A tyrosine stands beside an arginine at one end of a largely hydrophobic helical face on our target, the omega subunit of DNA-directed RNA polymerase from Bacillota. Against that face sits a helical minibinder of 90 residues. Every structure here, and every verdict on whether a swap helps or hurts binding, is computed rather than measured.

Target sequence: MLYPSTNELMTKVDSRYTLVVAVAKRARQLIDGNEPKVKAPSLKPVSIATHEIVEDVVTYTPAVEEKDRKVNE

Starting binder: SIMRRKIARNKRKLERILSRSDDSFLKTLKRLAKKAEGDTKLMINLAIGAFENIVRKGSPDAREMMLTIAESVAIIIAGAPDDVIAVLDQ

Predicted structure:
Amino acid sequence: MLYPSTNELMTKVDSRYTLVVAVAKRARQLIDGNEPKVKAPSLKPVSIATHEIVEDVVTYTPAVEEKDRKVNE
Amino acid sequence: SIMRRKIARNKRKLERILSRSDDSFLKTLKRLAKKAEGDTKLMINLAIGAFENIVRKGSPDAREMMLTIAESVAIIIAGAPDDVIAVLDQ
Repeated sequence: MLYPSTNELMTKVDSRYTLVVAVAKRARQLIDGNEPKVKAPSLKPVSIATHEIVEDVVTYTPAVEEKDRKVNE
Repeated sequence: SIMRRKIARNKRKLERILSRSDDSFLKTLKRLAKKAEGDTKLMINLAIGAFENIVRKGSPDAREMMLTIAESVAIIIAGAPDDVIAVLDQ
């Protein structure tokens, strides 16, 4: 599946559904005591989760088939 | 924990509202969005759009996706002020 842009994803496919579910799932993990995976300035689990997911979506390259996620590649 | 109990209570209320009708559930989401602020409001607005899309497309998975949205919203609002959560009782 191809992800050409965040805006296009948000308006054309079930990206809103996927984002909401991902944020909720991650917020639940943070409520259960899991540590944040990125540098998040907020203390609220929903805000931390939103930051993590939005940053991941923003930094995510459209190469959907990539198996390994590398910081610099 | 207190937050787990809040989530469970919110989920039961949202599922009950959804079981009444898609329209009742959507109206509840819009009222939640009106009262909510910040990232909570953002997520509820996205949930509204996602729910509307599911209703319009109609699929064999629609009911399961709607229930997943209900659970997601239950988690999203668990940390919101009491006046936001109280929308579920209106």

In the starting model, binder helix 3 lays Met43, Leu46, Ala47, Ala50 and Ile54 along the target from Val23 back to Arg16, while its Asp39 hydrogen-bonds to target Ser47. Binder helix 4 runs from target Tyr17 to Arg28, and helix 1 reaches target Ile31 and Asp32. Each round makes swaps in the baseline, the best binder so far.

## Round 1: Position 83

With Asp83→Ser, predicted binding stays put. The position lies on binder helix 5, where neither side chain makes a lasting contact with the target, so the baseline keeps its aspartate.

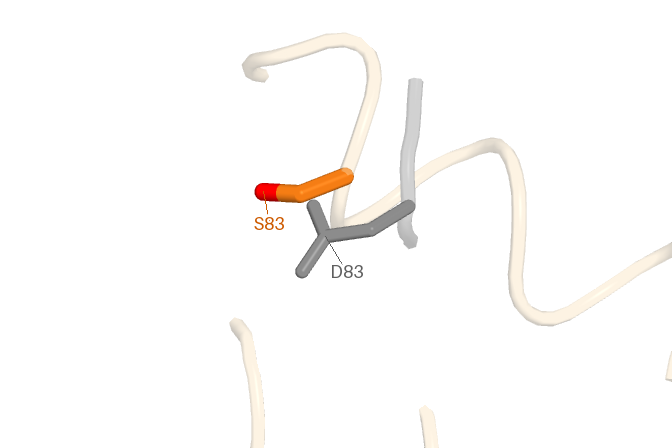
Asp83→Ser, old side chain gray and new orange; target residues, blue in these close-ups, are too distant to appear here. Each close-up shows one of several predicted models, with close polar atoms joined by dashes; the text counts only contacts that most of the models share.

## Round 2: Position 47

The computed effect of Ala47→Lys on binding is a large reduction. The alanine, on helix 3, rests against target Val20, and with lysine the binder can no longer be placed reliably. A long, charged side chain probably finds neither room nor water there.

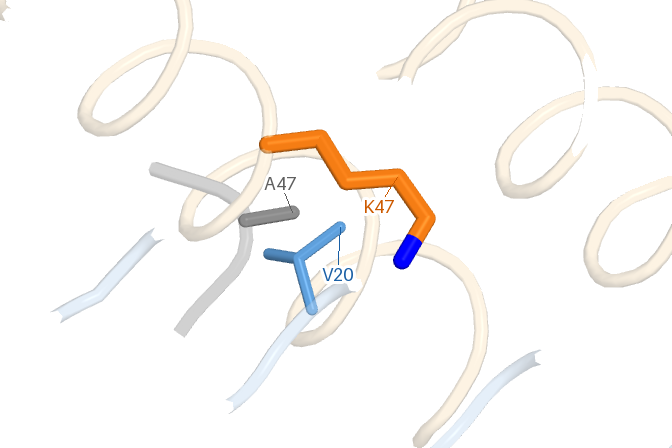
Ala47→Lys beside target Val20.

## Round 3: Position 50

Predicted binding by the Ala50→Glu variant surpasses that of the baseline. Alanine simply lies against target Arg16 and Tyr17, whereas glutamate keeps the tyrosine contact and forms a salt bridge with the arginine. The charge pairing seems to outweigh binder Ile54 coming off that tyrosine. Glu50 is carried forward.

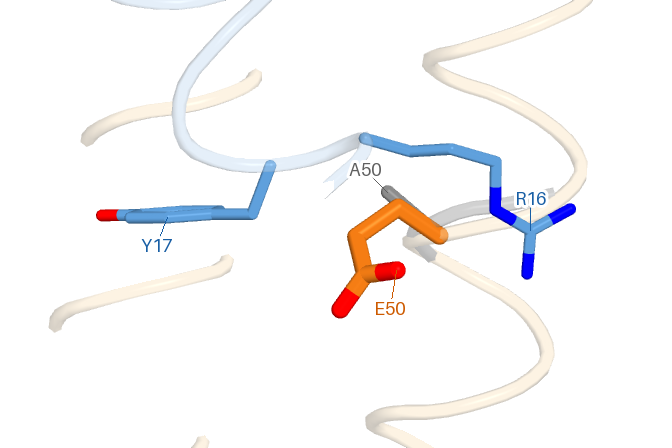
Ala50→Glu with target Arg16 and Tyr17, the old binder superposed on the new pose.

## Round 4: Positions 3 and 72

With Met3→Tyr and Ser72→Phe, modelled binding goes down sharply. Binder Tyr3 keeps target Ile31 and adds Pro45. On helix 4, Ser72 only grazes the target, while phenylalanine presses on its Val20, Val23 and Ala24. Binder Ile69 and Ile75 lose contacts, so the ring may prop the helix away, though I cannot separate the two swaps.

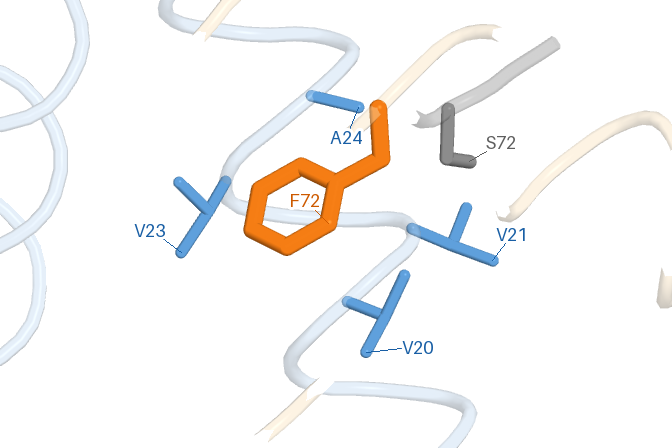
Ser72→Phe with target Val20, Val21, Val23 and Ala24.

## Round 5: Position 68

The predicted effect of Thr68→Arg on binding is neutral. Both side chains reach from helix 4 to target Tyr17 and Val21, so arginine's aliphatic stem presumably stands in for threonine. The baseline keeps Thr68.

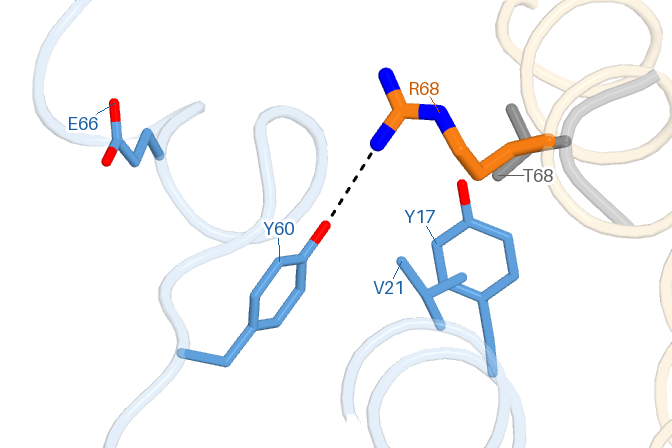
Thr68→Arg with target Tyr17, Val21, Tyr60 and Glu66.

## Round 6: Positions 4 and 65

Computed binding with Arg4→His and Met65→Gln resembles the baseline's. Histidine trades a salt bridge to target Asp32 for a hydrogen bond, but also removes a positive charge near target Arg28, and these may cancel. Glutamine lies against target Tyr17 as methionine does. Neither swap is kept.

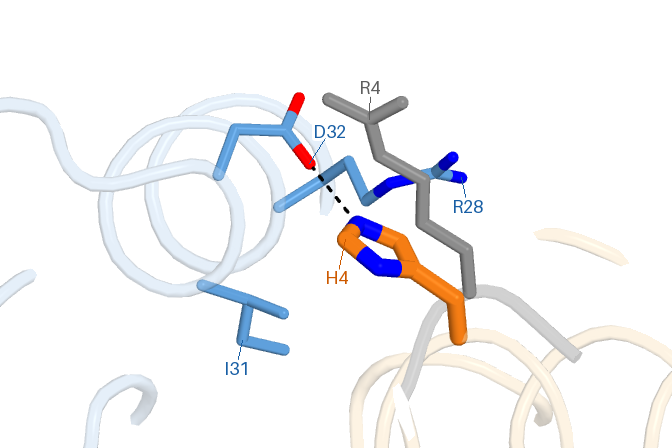
Arg4→His with target Arg28, Ile31 and Asp32.

## Round 7: Positions 7, 53 and 64

With Ile7→Val, Asn53→Gly and Glu64→Arg, predicted binding goes up. Valine eases off target Ile31, glycine gives up a by now marginal contact with target Arg16, and position 64 has no stable partner either way. Elsewhere, binder Met3 gains target Pro45 and binder Leu46 gains target Val20. The swapped residues' own contacts don't explain the gain, and all three enter the baseline together.

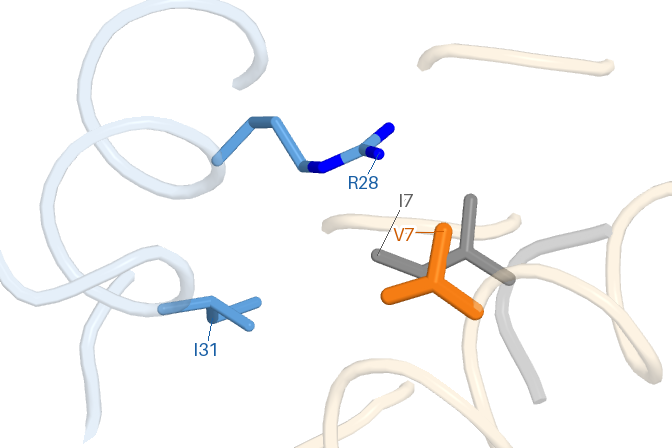
Ile7→Val with target Arg28 and Ile31.

## Round 8: Positions 4 and 76

The effect of Arg4→His with Ile76→Leu on modelled binding is neutral. Histidine again replaces the salt bridge to target Asp32 with a hydrogen bond, and leucine covers target Ala24 and Val46 just as isoleucine does. Both look like workable substitutes, but the baseline stands.

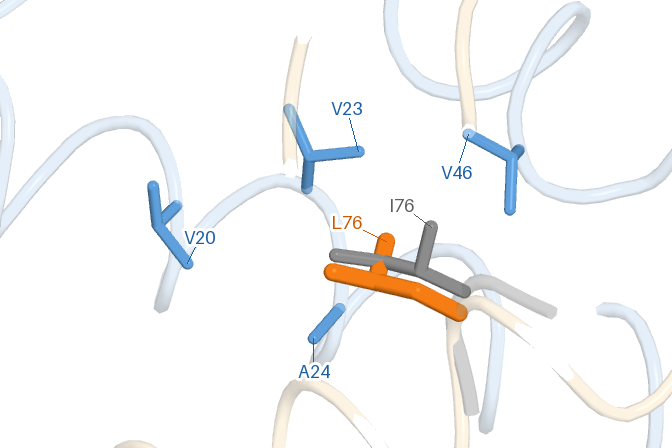
Ile76→Leu with target Val20, Val23, Ala24 and Val46.

## Round 9: Positions 7 and 50

The variant with Val7→His and Glu50→Met trails the baseline badly in predicted binding. Histidine only brushes target Arg28. Glu50 lies against target Arg16 and Tyr17, though without a distinct salt bridge in this baseline, and methionine keeps both contacts and adds target Val20. I suspect extra hydrophobic surface cannot replace a negative charge near the arginine, but binder Ile69 and Ile76 also lose contacts.

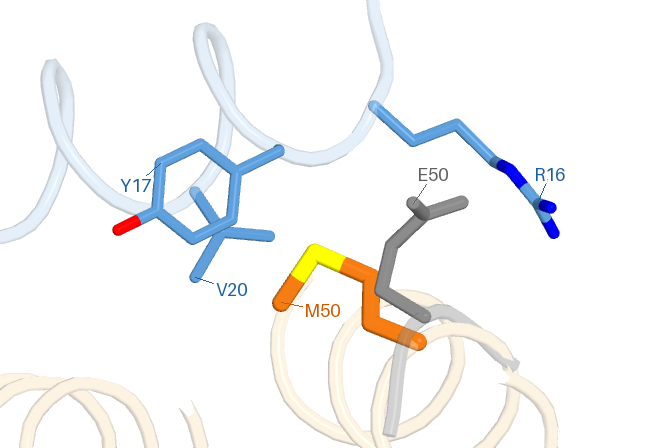
Glu50→Met with target Arg16, Tyr17 and Val20.

## Round 10: Positions 65 and 68

With Met65→Lys and Thr68→Leu, computed binding holds level. Lysine still leans on target Tyr17, while leucine leaves target Val21 and only skims the tyrosine. This stretch of helix 4 appears tolerant, and neither swap is adopted.

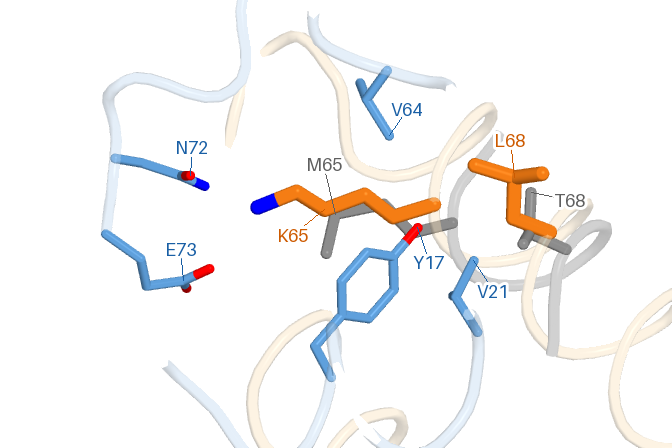
Met65→Lys and Thr68→Leu with target residues including Tyr17 and Val21.

## Round 11: Positions 42, 46 and 50

The expected effect of Leu42→Ile, Leu46→Met and Glu50→Lys on binding is a steep reduction. Position 42 loses its faint contacts, and methionine exchanges target Val20 for Met10. Lysine keeps target Tyr17 but leaves Arg16, as repulsion between like charges would suggest. Any of the three may contribute.

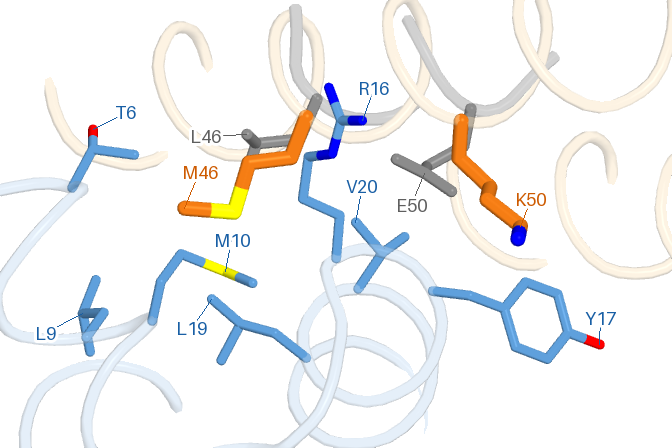
Leu46→Met and Glu50→Lys with target residues including Met10, Arg16, Tyr17, Leu19 and Val20.

## Round 12: Positions 3, 42 and 46

Modelled binding with Met3→Ile, Leu42→Gln and Leu46→Arg falls far behind the baseline's. Isoleucine holds target Ile31 but loses Pro45, and glutamine finds no lasting partner. Leu46 fits against target Arg16, Leu19 and Val20, whereas arginine keeps only the valine and reaches target Thr6. A positive charge on this greasy patch, beside another arginine, is a plausible culprit.

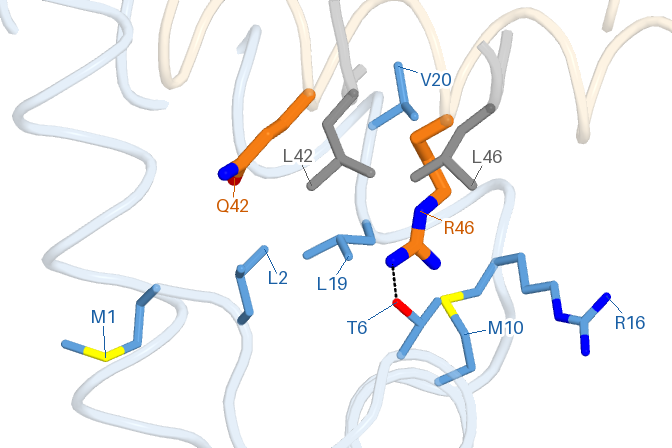
Leu46→Arg and Leu42→Gln with target residues including Thr6, Arg16, Leu19 and Val20.

## Round 13: Positions 47 and 69

With Ala47→Asn and Ile69→Val, predicted binding goes down. Asparagine puts a polar amide against target Val20, which alanine now touches only lightly, and binder Leu46 loses that valine. The shortened residue 69 no longer holds target Tyr17. Either crowding or the lost ring contact could be responsible.

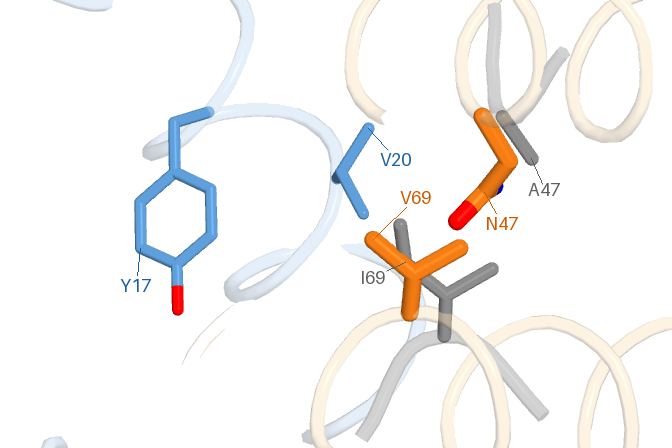
Ala47→Asn and Ile69→Val with target Tyr17 and Val20.

## Round 14: Positions 50 and 68

The computed effect of Glu50→Met with Thr68→Leu is a large loss of binding. Methionine keeps glutamate's neighbours, target Arg16 and Tyr17, while residue 68 moves from target Val21 to the tyrosine and binder Ile69 comes off it. Since Leu68 is tolerated in round 10, losing the carboxylate is the likelier cause.

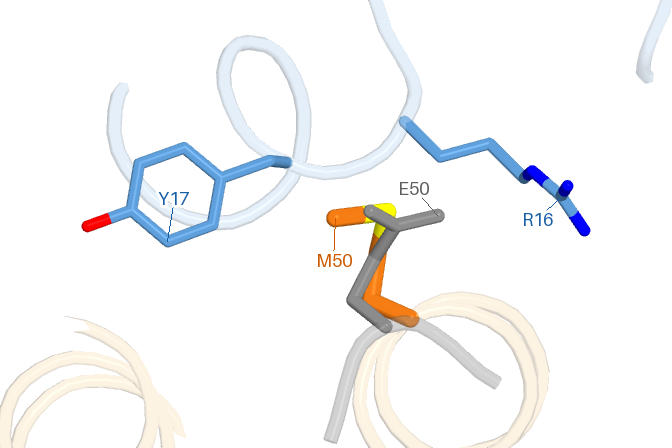
Glu50→Met with target Arg16 and Tyr17.

## Round 15: Positions 75 and 76

Predicted binding with Ile75→Val and Ile76→Val is much like the baseline's. Residue 75 still covers target Ala24, Ala27 and Arg28, and residue 76 keeps target Val46 while releasing Ala24. Slightly smaller hydrophobes apparently suffice here, though the isoleucines stay.

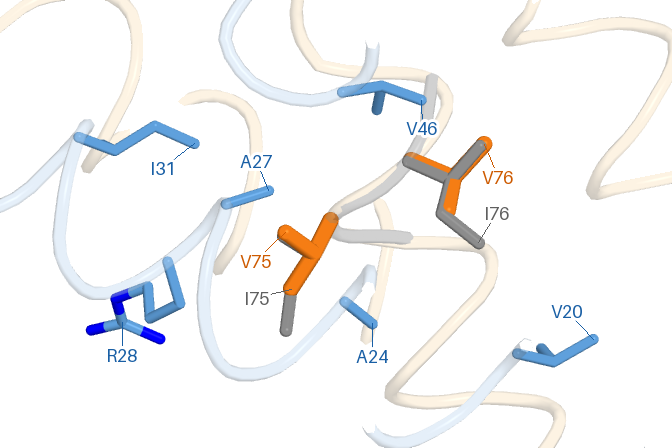
Ile75→Val and Ile76→Val with target residues including Ala24, Ala27, Arg28 and Val46.

## Round 16: Positions 40, 46 and 75

With Thr40→Asp, Leu46→Arg and Ile75→Val, modelled binding drops steeply. Aspartate gains a salt bridge to target Lys44, and valine preserves the contacts at 75. Arginine, however, brings its charge close to target Arg16 and loses Val20, and the whole binder shifts, shedding hydrophobic contacts. As in round 12, I suspect Arg46, although it is not tested alone.

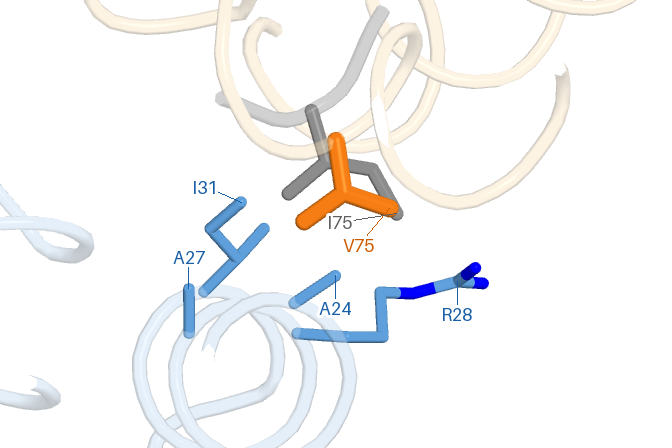
Ile75→Val with target Ala24, Ala27, Arg28 and Ile31.

## Round 17: Positions 39 and 50

The predicted effect of Asp39→Leu with Glu50→Lys on binding is a reduction. Leucine still touches target Ser47 and Thr50 but cannot make aspartate's hydrogen bonds to them, and lysine again loses target Arg16. Each swap removes an apparently well-placed acid, so the cost may be shared.

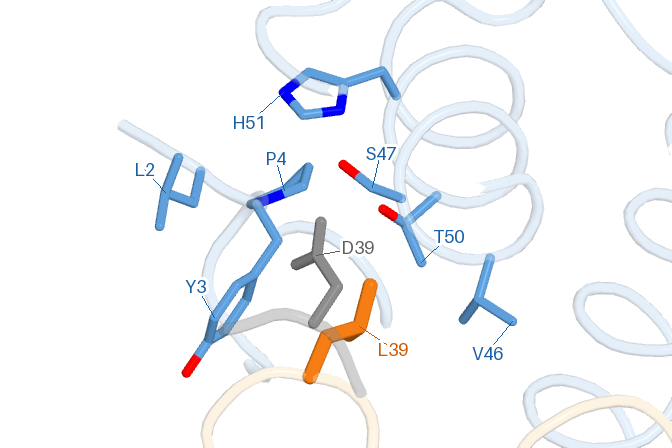
Asp39→Leu with target residues including Val46, Ser47, Thr50 and His51.

## Round 18: Positions 39 and 40

Computed binding with Asp39→Glu and Thr40→Glu exceeds the baseline's. Glu39 keeps the hydrogen bond to target Ser47, touches Thr50 without bonding to it, and reaches Val46. Where threonine merely grazes that valine, Glu40 rests on it and forms a salt bridge with target Lys44. Glutamate's length probably lets it offer both a nonpolar stem and a charged tip. The pair is carried forward, with neither credited alone.

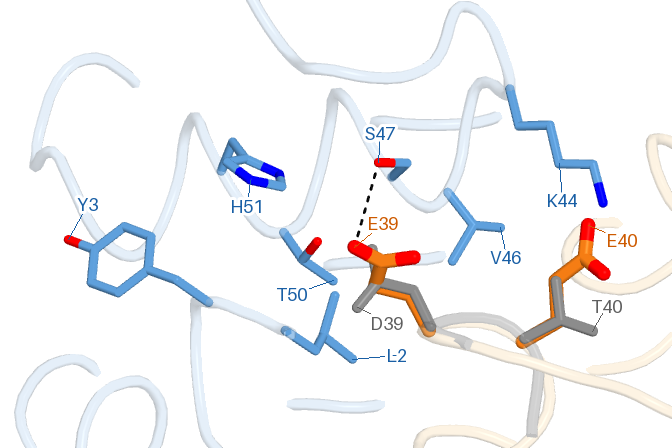
Asp39→Glu and Thr40→Glu with target residues including Lys44, Val46, Ser47 and Thr50.

## Round 19: Positions 3, 43 and 72

With Met3→Leu, Met43→Lys and Ser72→Trp, predicted binding falls a long way. Leucine loses target Ile31, and lysine abandons methionine's seat on target Leu19 and Val23 for Val46. Tryptophan pushes onto target Val20, Val23 and Ala24, while binder Glu39 comes away from target Ser47 and Thr50. Charge and bulk in the middle of the interface may both be at fault.

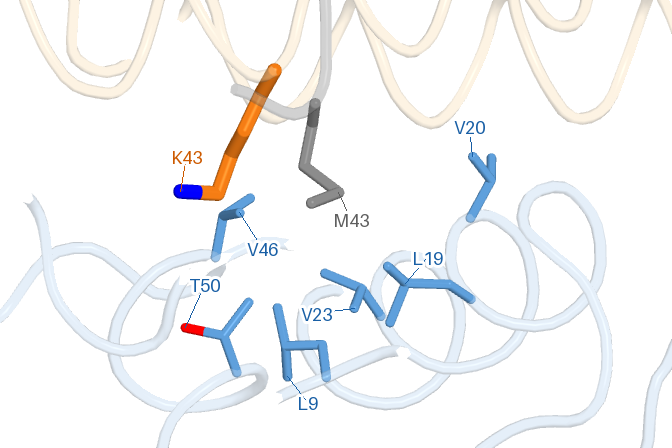
Met43→Lys with target residues including Leu19, Val23 and Val46.

## What the target wants

The best design is that of round 18, predicted to bind far better than the start and modelled with a confident interface. It carries Ile7→Val, Asp39→Glu, Thr40→Glu, Ala50→Glu, Asn53→Gly and Glu64→Arg.

Final binder: SIMRRKVARNKRKLERILSRSDDSFLKTLKRLAKKAEGEEKLMINLAIGEFEGIVRKGSPDARRMMLTIAESVAIIIAGAPDDVIAVLDQ

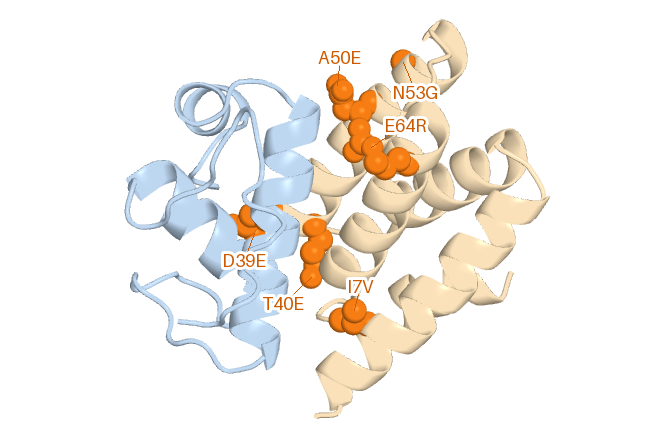
The final complex, target pale blue and binder pale orange, with side chains that differ from the start as orange spheres.

The predictions favor a hydrophobic centre with acids at either end of it on binder helix 3. Met43 and Leu46 cover target Leu19, Val20 and Val23. On one side, Glu50 sits by target Arg16 and Tyr17, and it is the only swap shown to improve predicted binding alone. On the other, Glu39 and Glu40 meet target Ser47 and Lys44.

On helix 4, the models favor keeping Ile69 against target Tyr17 and aliphatic side chains at 75 and 76, while 65 and 68 accept varied chemistry. On helix 1, Met3 covers target Ile31 and Pro45, and either arginine or histidine at 4 can partner target Asp32.

The predictions argue against lysine at binder position 47, which seems best left small. On the less certain evidence of combined swaps, they also disfavor positive charge at 43, 46 or 50, giving up the acid at 50, and large aromatic rings at 72, even where those rings add contacts.